Editing an antibody Fv against an Enterococcus helix-turn-helix regulator

The binder covers a surface of helix, loop and strand on a helix-turn-helix transcriptional regulator from Enterococcus, where charged side chains lie among hydrophobic ones. All structures and outcomes here are computed predictions, untested by experiment.

Target: MDRSTPPLKVEVSHTLSKEQLDSISSQVIQTTLEALEEAKRTVGIKQLLNKKEACRFLDCSPQQLELFISKGLKYHRVGERTYYFDRDEIMAFIKQF

Starting design: VH: EVQLVESGGGLVQPGGSLRLSCAASGFTISSYPMSWVRQAPGKGLEWVSVINHDGSTDYADSVKGRFTISRHNSKNTLYLQMNSLRAEDTAVYYCARGPFLFIVWGQGTTVTVSS VL: DIVMTQSPSFLSASVGDRVTITCRASQGIDKSLAWYQQKPGKAPKLLIYAADILESGVPSRFSGSGSGTEFTLTISSLQPEDFATYYCQQTSIDSPSTFGQGTKLEIK

Co-folded model of the target and the binder:
Amino acid sequence: MDRSTPPLKVEVSHTLSKEQLDSISSQVIQTTLEALEEAKRTVGIKQLLNKKEACRFLDCSPQQLELFISKGLKYHRVGERTYYFDRDEIMAFIKQF
Amino acid sequence: EVQLVESGGGLVQPGGSLRLSCAASGFTISSYPMSWVRQAPGKGLEWVSVINHDGSTDYADSVKGRFTISRHNSKNTLYLQMNSLRAEDTAVYYCARGPFLFIVWGQGTTVTVSS
Amino acid sequence: DIVMTQSPSFLSASVGDRVTITCRASQGIDKSLAWYQQKPGKAPKLLIYAADILESGVPSRFSGSGSGTEFTLTISSLQPEDFATYYCQQTSIDSPSTFGQGTKLEIK
Repeated sequence: MDRSTPPLKVEVSHTLSKEQLDSISSQVIQTTLEALEEAKRTVGIKQLLNKKEACRFLDCSPQQLELFISKGLKYHRVGERTYYFDRDEIMAFIKQF
Repeated sequence: EVQLVESGGGLVQPGGSLRLSCAASGFTISSYPMSWVRQAPGKGLEWVSVINHDGSTDYADSVKGRFTISRHNSKNTLYLQMNSLRAEDTAVYYCARGPFLFIVWGQGTTVTVSS
Repeated sequence: DIVMTQSPSFLSASVGDRVTITCRASQGIDKSLAWYQQKPGKAPKLLIYAADILESGVPSRFSGSGSGTEFTLTISSLQPEDFATYYCQQTSIDSPSTFGQGTKLEIK
């Protein structure tokens, strides 16, 4: 039950270890889901995201995105080596956690 | 338990055709990109083809136009149709889950193309 | 396509030695690099992804480093079960998956 005050400076590392990724609390996941749902409701936000946009939307590195794909994050290929991520499929993936 | 089991390898003459199968268990094959990766005798690994969850496909240049990847979702099975086979297609063929990061692999099935 | 070149192609070492295998990419791939171990007659096994993250169940004597075009796999204290061939692989979604030619490690 002890909840420490967040540090004055919190840095999100692009190189999070597998252990750090696995230890992300369900509270952090739930807060992220709530923020994403709110943004979707309040702004007409782009539905199909390219790789850079998906990384920005998830606040993750390209390598973290590649790991998410290996764990079931869906994407769609359009043309040669052009990939899009559907925001609803991203949300569905996050909600599994 | 997540498992992939390949079958359908064998001896075939140049110019012939062969169809490989990969039965998946423990997960739904249509929910992941699925790949074929091959290894010629005494050589390294070569990615061959992928089918994405949405059904889109891609192929290595060395097999494009000759090989066709497909799946049967209700059978939870991945396929590789290989046509116009050449001696350089001789390899162990693995199915693997993923388009590029391969954690789950099958045991492999051997294809030999020789006269 | 991005060409992955490993060195050495062949390496002989004793149990307990520190072993380093190098992988070079023909163009920058950031940290989109995986390492695999393959024993004779078996499928490859993922050891490391994202250049330096150890896959679950892989012994801690294995480590990876690098970014951009130069990468290393290190075994800090070689064990008899580490006899295998090691492959690097670029894993970027932006290009077709390619592997290094392999490094065969023999234990004296």

Binder residues are marked VH or VL, and unmarked residues belong to the target. Numbering is sequential along each chain. Each variant is built on the running best, initially the starting design, and compared with it.

VL S56W is predicted to be binding-neutral. Neither serine nor tryptophan at this CDR-L2 position touches the target consistently, so the large ring adds nothing to the interface. The edit is not kept.

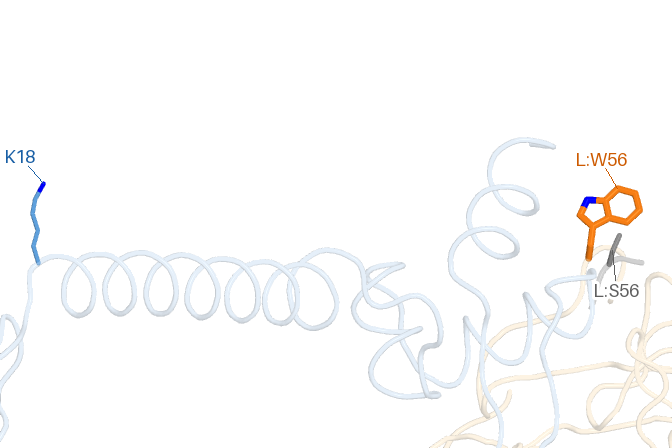
VL S56W with target K18; close-ups show the old side chain in gray, the new one in orange and target residues in blue. Throughout, dashed lines are the polar contacts of just the one model drawn; only those that persist from model to model count as bonds in the text.

The VH P99G variant is expected to associate about as readily as the running best, and is set aside. The CDR-H3 proline rests against I69 and Y75, and glycine gives up this packing. Neighboring VH F100 trades E66 for Y75 and Y83, which may compensate.

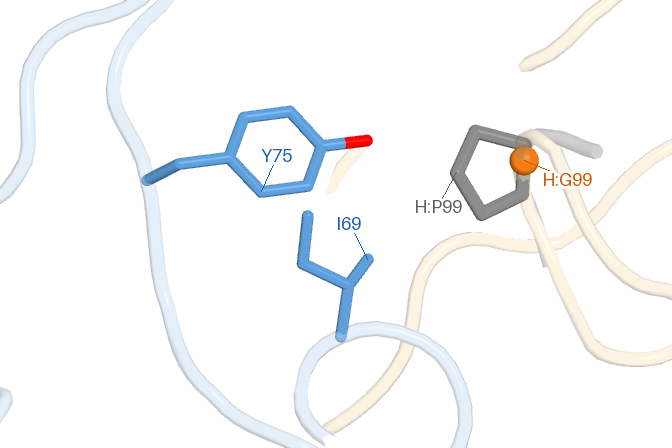
VH P99G with target I69 and Y75.

VH N52K appears in the model to impair binding severely, and is dropped. The CDR-H2 asparagine lies against Y75 and hydrogen-bonds to it, whereas the lysine variant cannot be placed reliably on the target. A long, positive side chain probably fits poorly here, with K74 and R77 nearby.

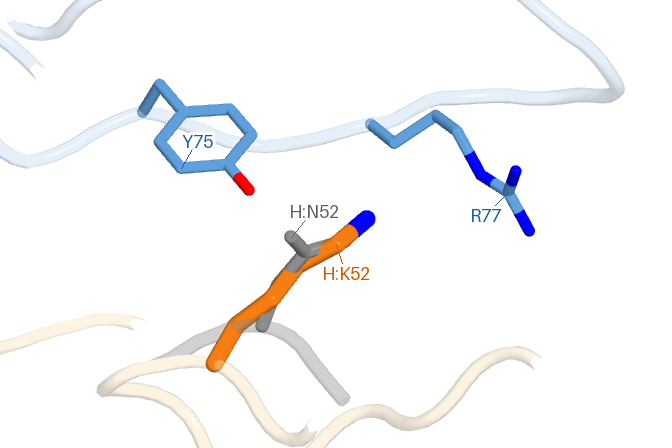
VH N52K with target Y75 and R77.

When VH F100M is applied, binding should persist essentially unchanged. Methionine meets E66 and I69 just as phenylalanine does, suggesting that this CDR-H3 position does not require an aromatic ring. The running best retains phenylalanine.

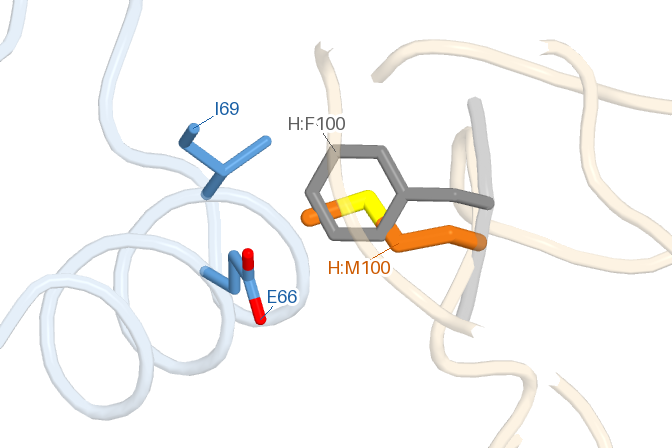
VH F100M with target E66 and I69.

With VH Y32F and VL S95L, predicted affinity falls sharply, and both are discarded. The CDR-H1 tyrosine lies against K71 and G72, while the CDR-L3 serine only grazes R81. The variant has no dependable modelled position, so the cost cannot be assigned to either the lost tyrosine hydroxyl or the bulkier leucine.

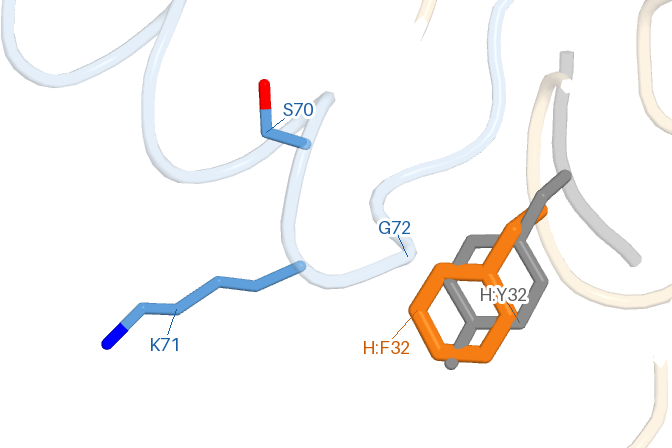
VH Y32F with target S70, K71 and G72.

VL L54A is binding-neutral in the prediction and is not retained. This CDR-L2 position has no lasting contact with the target before or after, so shortening it removes nothing from the interface.

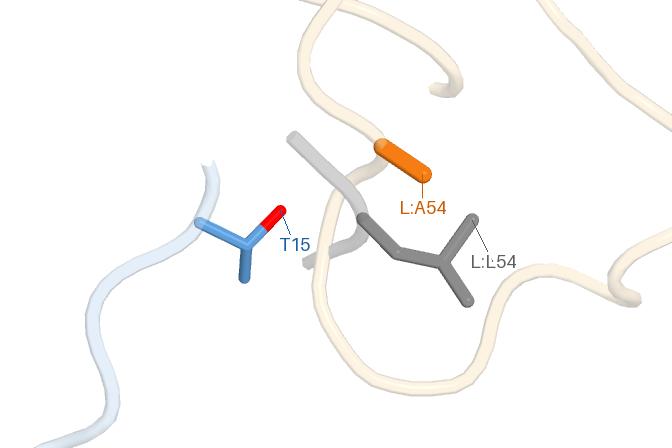
VL L54A with target T15.

The VL Y49F variant is computed to associate about as readily as the running best, which stands. Either ring at this framework position sits against L67. The contact is hydrophobic, so the hydroxyl seems dispensable.

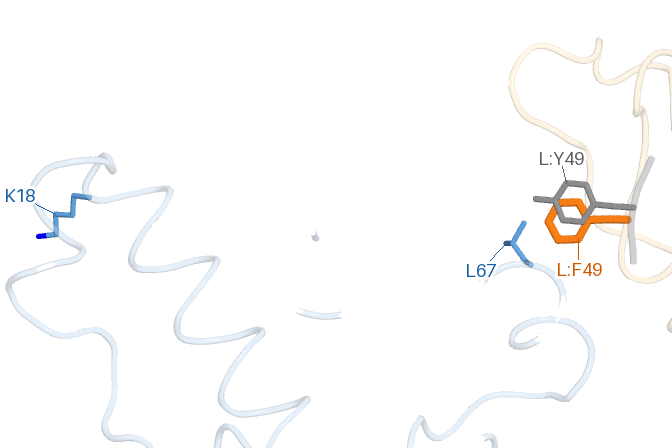
VL Y49F with target K18 and L67.

VH F100R with VL A50D appears to impair predicted binding, and neither is kept. Originally the phenylalanine contacts E66 and I69, and the CDR-L2 alanine contacts Q63. The variant's placement is uncertain. Both edits put charge into packed positions, which may be costly, but their effects are not separated.

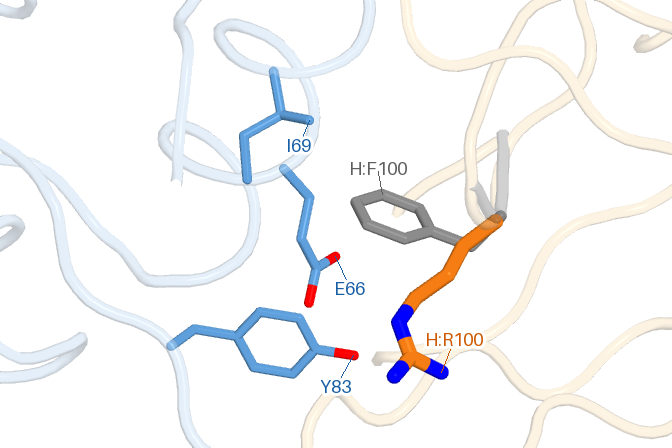
VH F100R, laid onto the earlier design's pose, with target E66, I69 and Y83.

When VH F100K and VL S32T are applied, binding should weaken greatly, and the pair is rejected. No trustworthy complex emerges. Lysine may suit I69 poorly, or threonine's extra methyl may disturb the hydrogen bonds that the CDR-L1 serine makes with Q63 and E66.

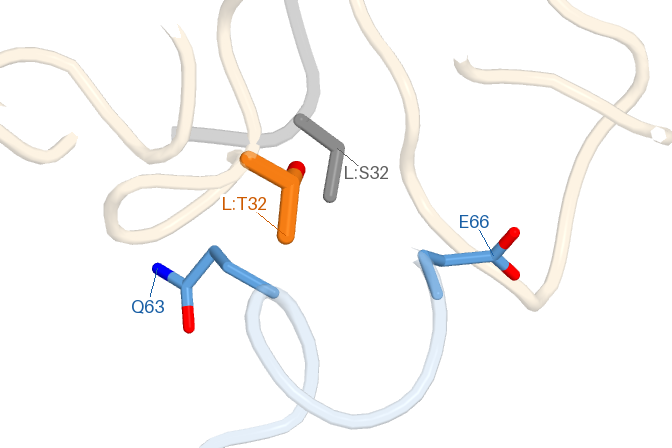
VL S32T with target Q63 and E66.

With VH D54Y, predicted affinity rises, and this variant becomes the running best. The CDR-H2 aspartate hydrogen-bonds to H76 and the R77 backbone. Tyrosine instead spreads across K74, Y75 and H76 and hydrogen-bonds to E89. The broader packing plausibly outweighs the polar contacts given up. Elsewhere, VH N52 shifts its hydrogen bond to the Y75 backbone, VH F100 exchanges E66 for Y83, and VH L101 leaves S70.

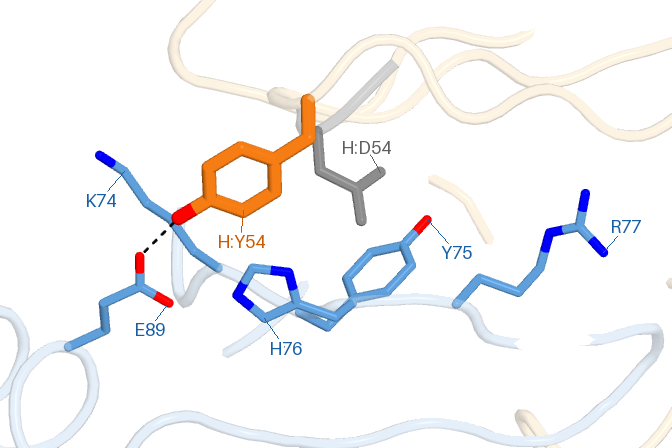
VH D54Y with target K74, Y75, H76, R77 and E89.

VL S32N is a large predicted loss for binding and is discarded. Serine hydrogen-bonds to Q63 and E66, but with asparagine the model finds no convincing arrangement. Since asparagine can also form hydrogen bonds, the likely difficulty is its size or geometry.

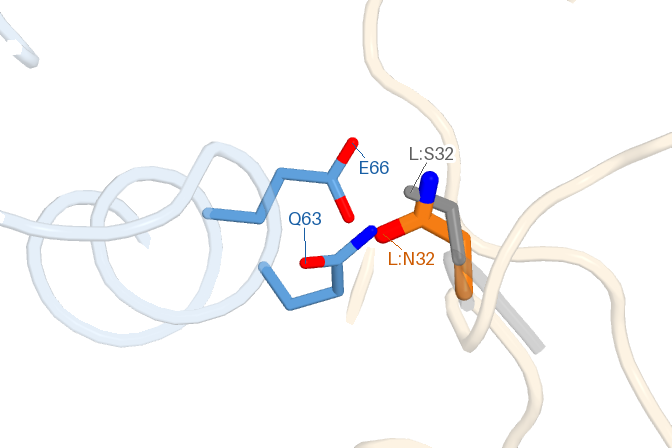
VL S32N with target Q63 and E66.

The VL T91Y variant is expected to associate far less readily than the running best, and is dropped. The CDR-L3 threonine hydrogen-bonds to E66, while the tyrosine variant cannot be positioned with confidence. A ring probably crowds a site suited to a short hydroxyl-bearing side chain.

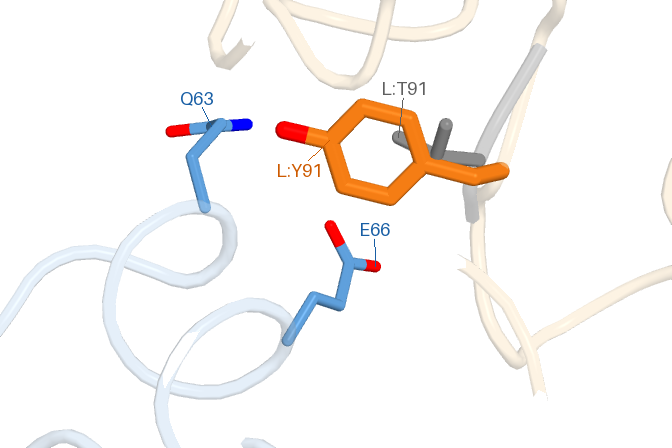
VL T91Y with target Q63 and E66.

VH F100I with VL S92M appears to have little effect on modelled binding, and neither is carried forward. Isoleucine contacts E66 in place of phenylalanine's I69 and Y83. In CDR-L3, the serine brushes K51 and E66, and methionine brushes only E66. VH P99 gains S70 and VL I93 gains I69, so packing seems to be redistributed without net benefit.

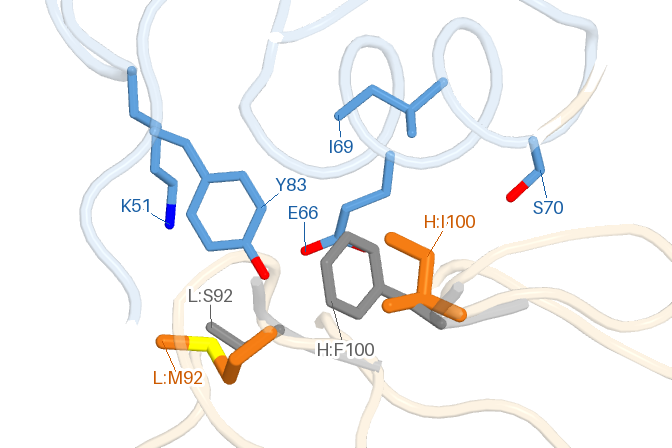
VH F100I and VL S92M with target K51, E66, I69, S70 and Y83.

When VH I103E and VL I93M are applied, binding should strengthen, and both enter the running best. In CDR-H3, an isoleucine that hardly reaches S70 becomes a glutamate forming a salt bridge with K71. In CDR-L3, methionine keeps isoleucine's contacts with K51 and Y83 and extends to I69 and F85, while its backbone hydrogen-bonds to E66 and Y83. Charge pairing and a flexible chain's longer reach are both plausible contributors, but neither edit is tested alone.

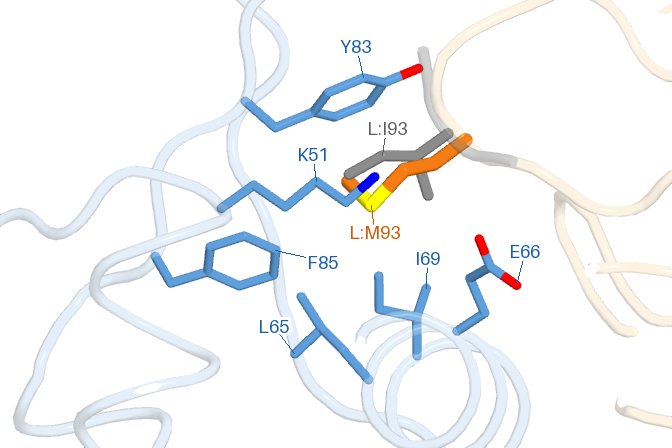
VL I93M with target K51, L65, E66, I69, Y83 and F85.

With VH P33A, computed affinity rises, and the edit joins the running best. Proline and alanine at this CDR-H1 position both contact Y75, so the local contact does not explain the gain. VH H53 picks up Y75 and VL M93 loses its backbone bond to E66, while VH L101 reaches L67. Removing the proline ring may let the loops settle differently.

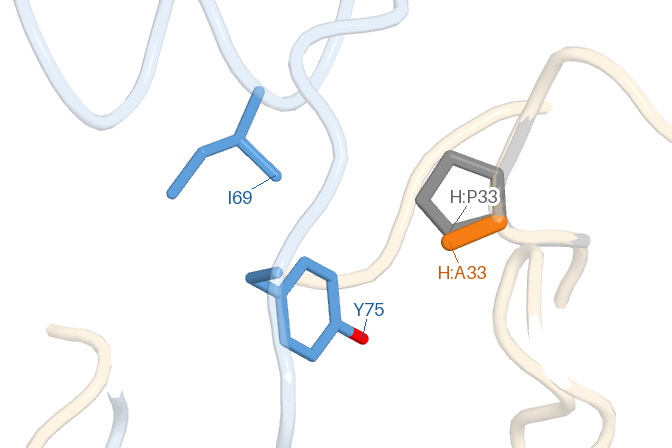
VH P33A with target I69 and Y75.

VL S32N with VL S92V is a large loss for predicted binding, and both are rejected. Asparagine keeps serine's hydrogen bond to Q63 but loses the one to E66. Valine, like the serine it replaces, only skims E66. VL D30 also loses its bond to Q63 and VL M93 trades F85 for E66, although VH S56 gains a hydrogen bond to R77. Given its earlier effect alone, VL S32N is the likelier cause.

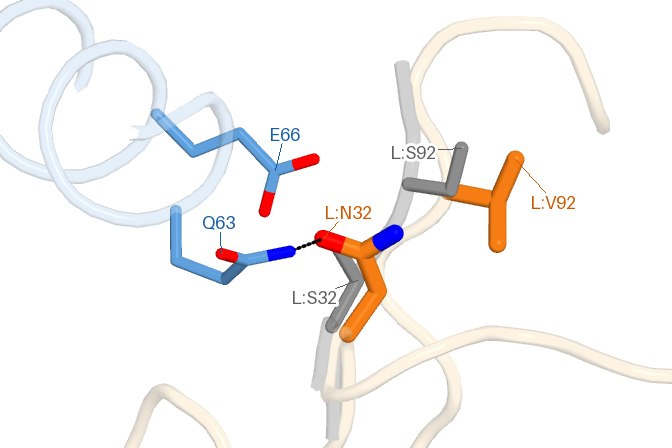
VL S32N and VL S92V with target Q63 and E66.

The best design overall carries VH P33A, VH D54Y, VH I103E and VL I93M. It is predicted to bind far better than the starting design, with moderate confidence in the modelled interface. VH Y54 retains its packing in this complex, though not its hydrogen bond to E89.

Final design: VH: EVQLVESGGGLVQPGGSLRLSCAASGFTISSYAMSWVRQAPGKGLEWVSVINHYGSTDYADSVKGRFTISRHNSKNTLYLQMNSLRAEDTAVYYCARGPFLFEVWGQGTTVTVSS VL: DIVMTQSPSFLSASVGDRVTITCRASQGIDKSLAWYQQKPGKAPKLLIYAADILESGVPSRFSGSGSGTEFTLTISSLQPEDFATYYCQQTSMDSPSTFGQGTKLEIK

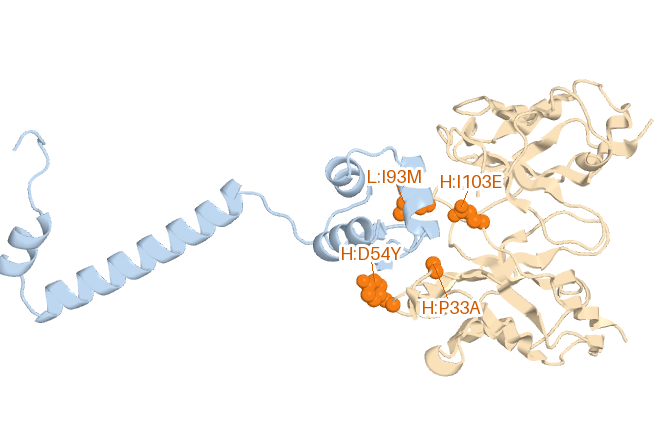
The whole final complex, with the target in pale blue, the binder in pale orange and side chains that differ from the start as orange spheres.

The predictions favor a binder that covers K74, Y75 and H76 with an aromatic ring at VH 54, supported by asparagine at VH 52 and alanine at VH 33. They favor small hydroxyl-bearing residues facing the helix, with VL S32 bonded to Q63 and E66, and VL T91 to E66. Methionine at VL 93, reaching I69, Y83 and F85, is favored jointly with glutamate at VH 103 opposite K71. Salt bridges from VL D94 to K51 and VH D58 to R81 are present at the start and finish but are not tested. Hydrophobic alternatives are tolerated at VH 100, and either tyrosine or phenylalanine serves against L67 at VL 49.

The predictions argue against lysine at VH 52 and larger side chains at VL 32 or VL 91. Positive charge at VH 100 is suspect, although it is seen only alongside other edits, as are VH Y32F, VL S95L and VL A50D. The edits at VL 54 and VL 56, which lack lasting target contact, offer no predicted benefit.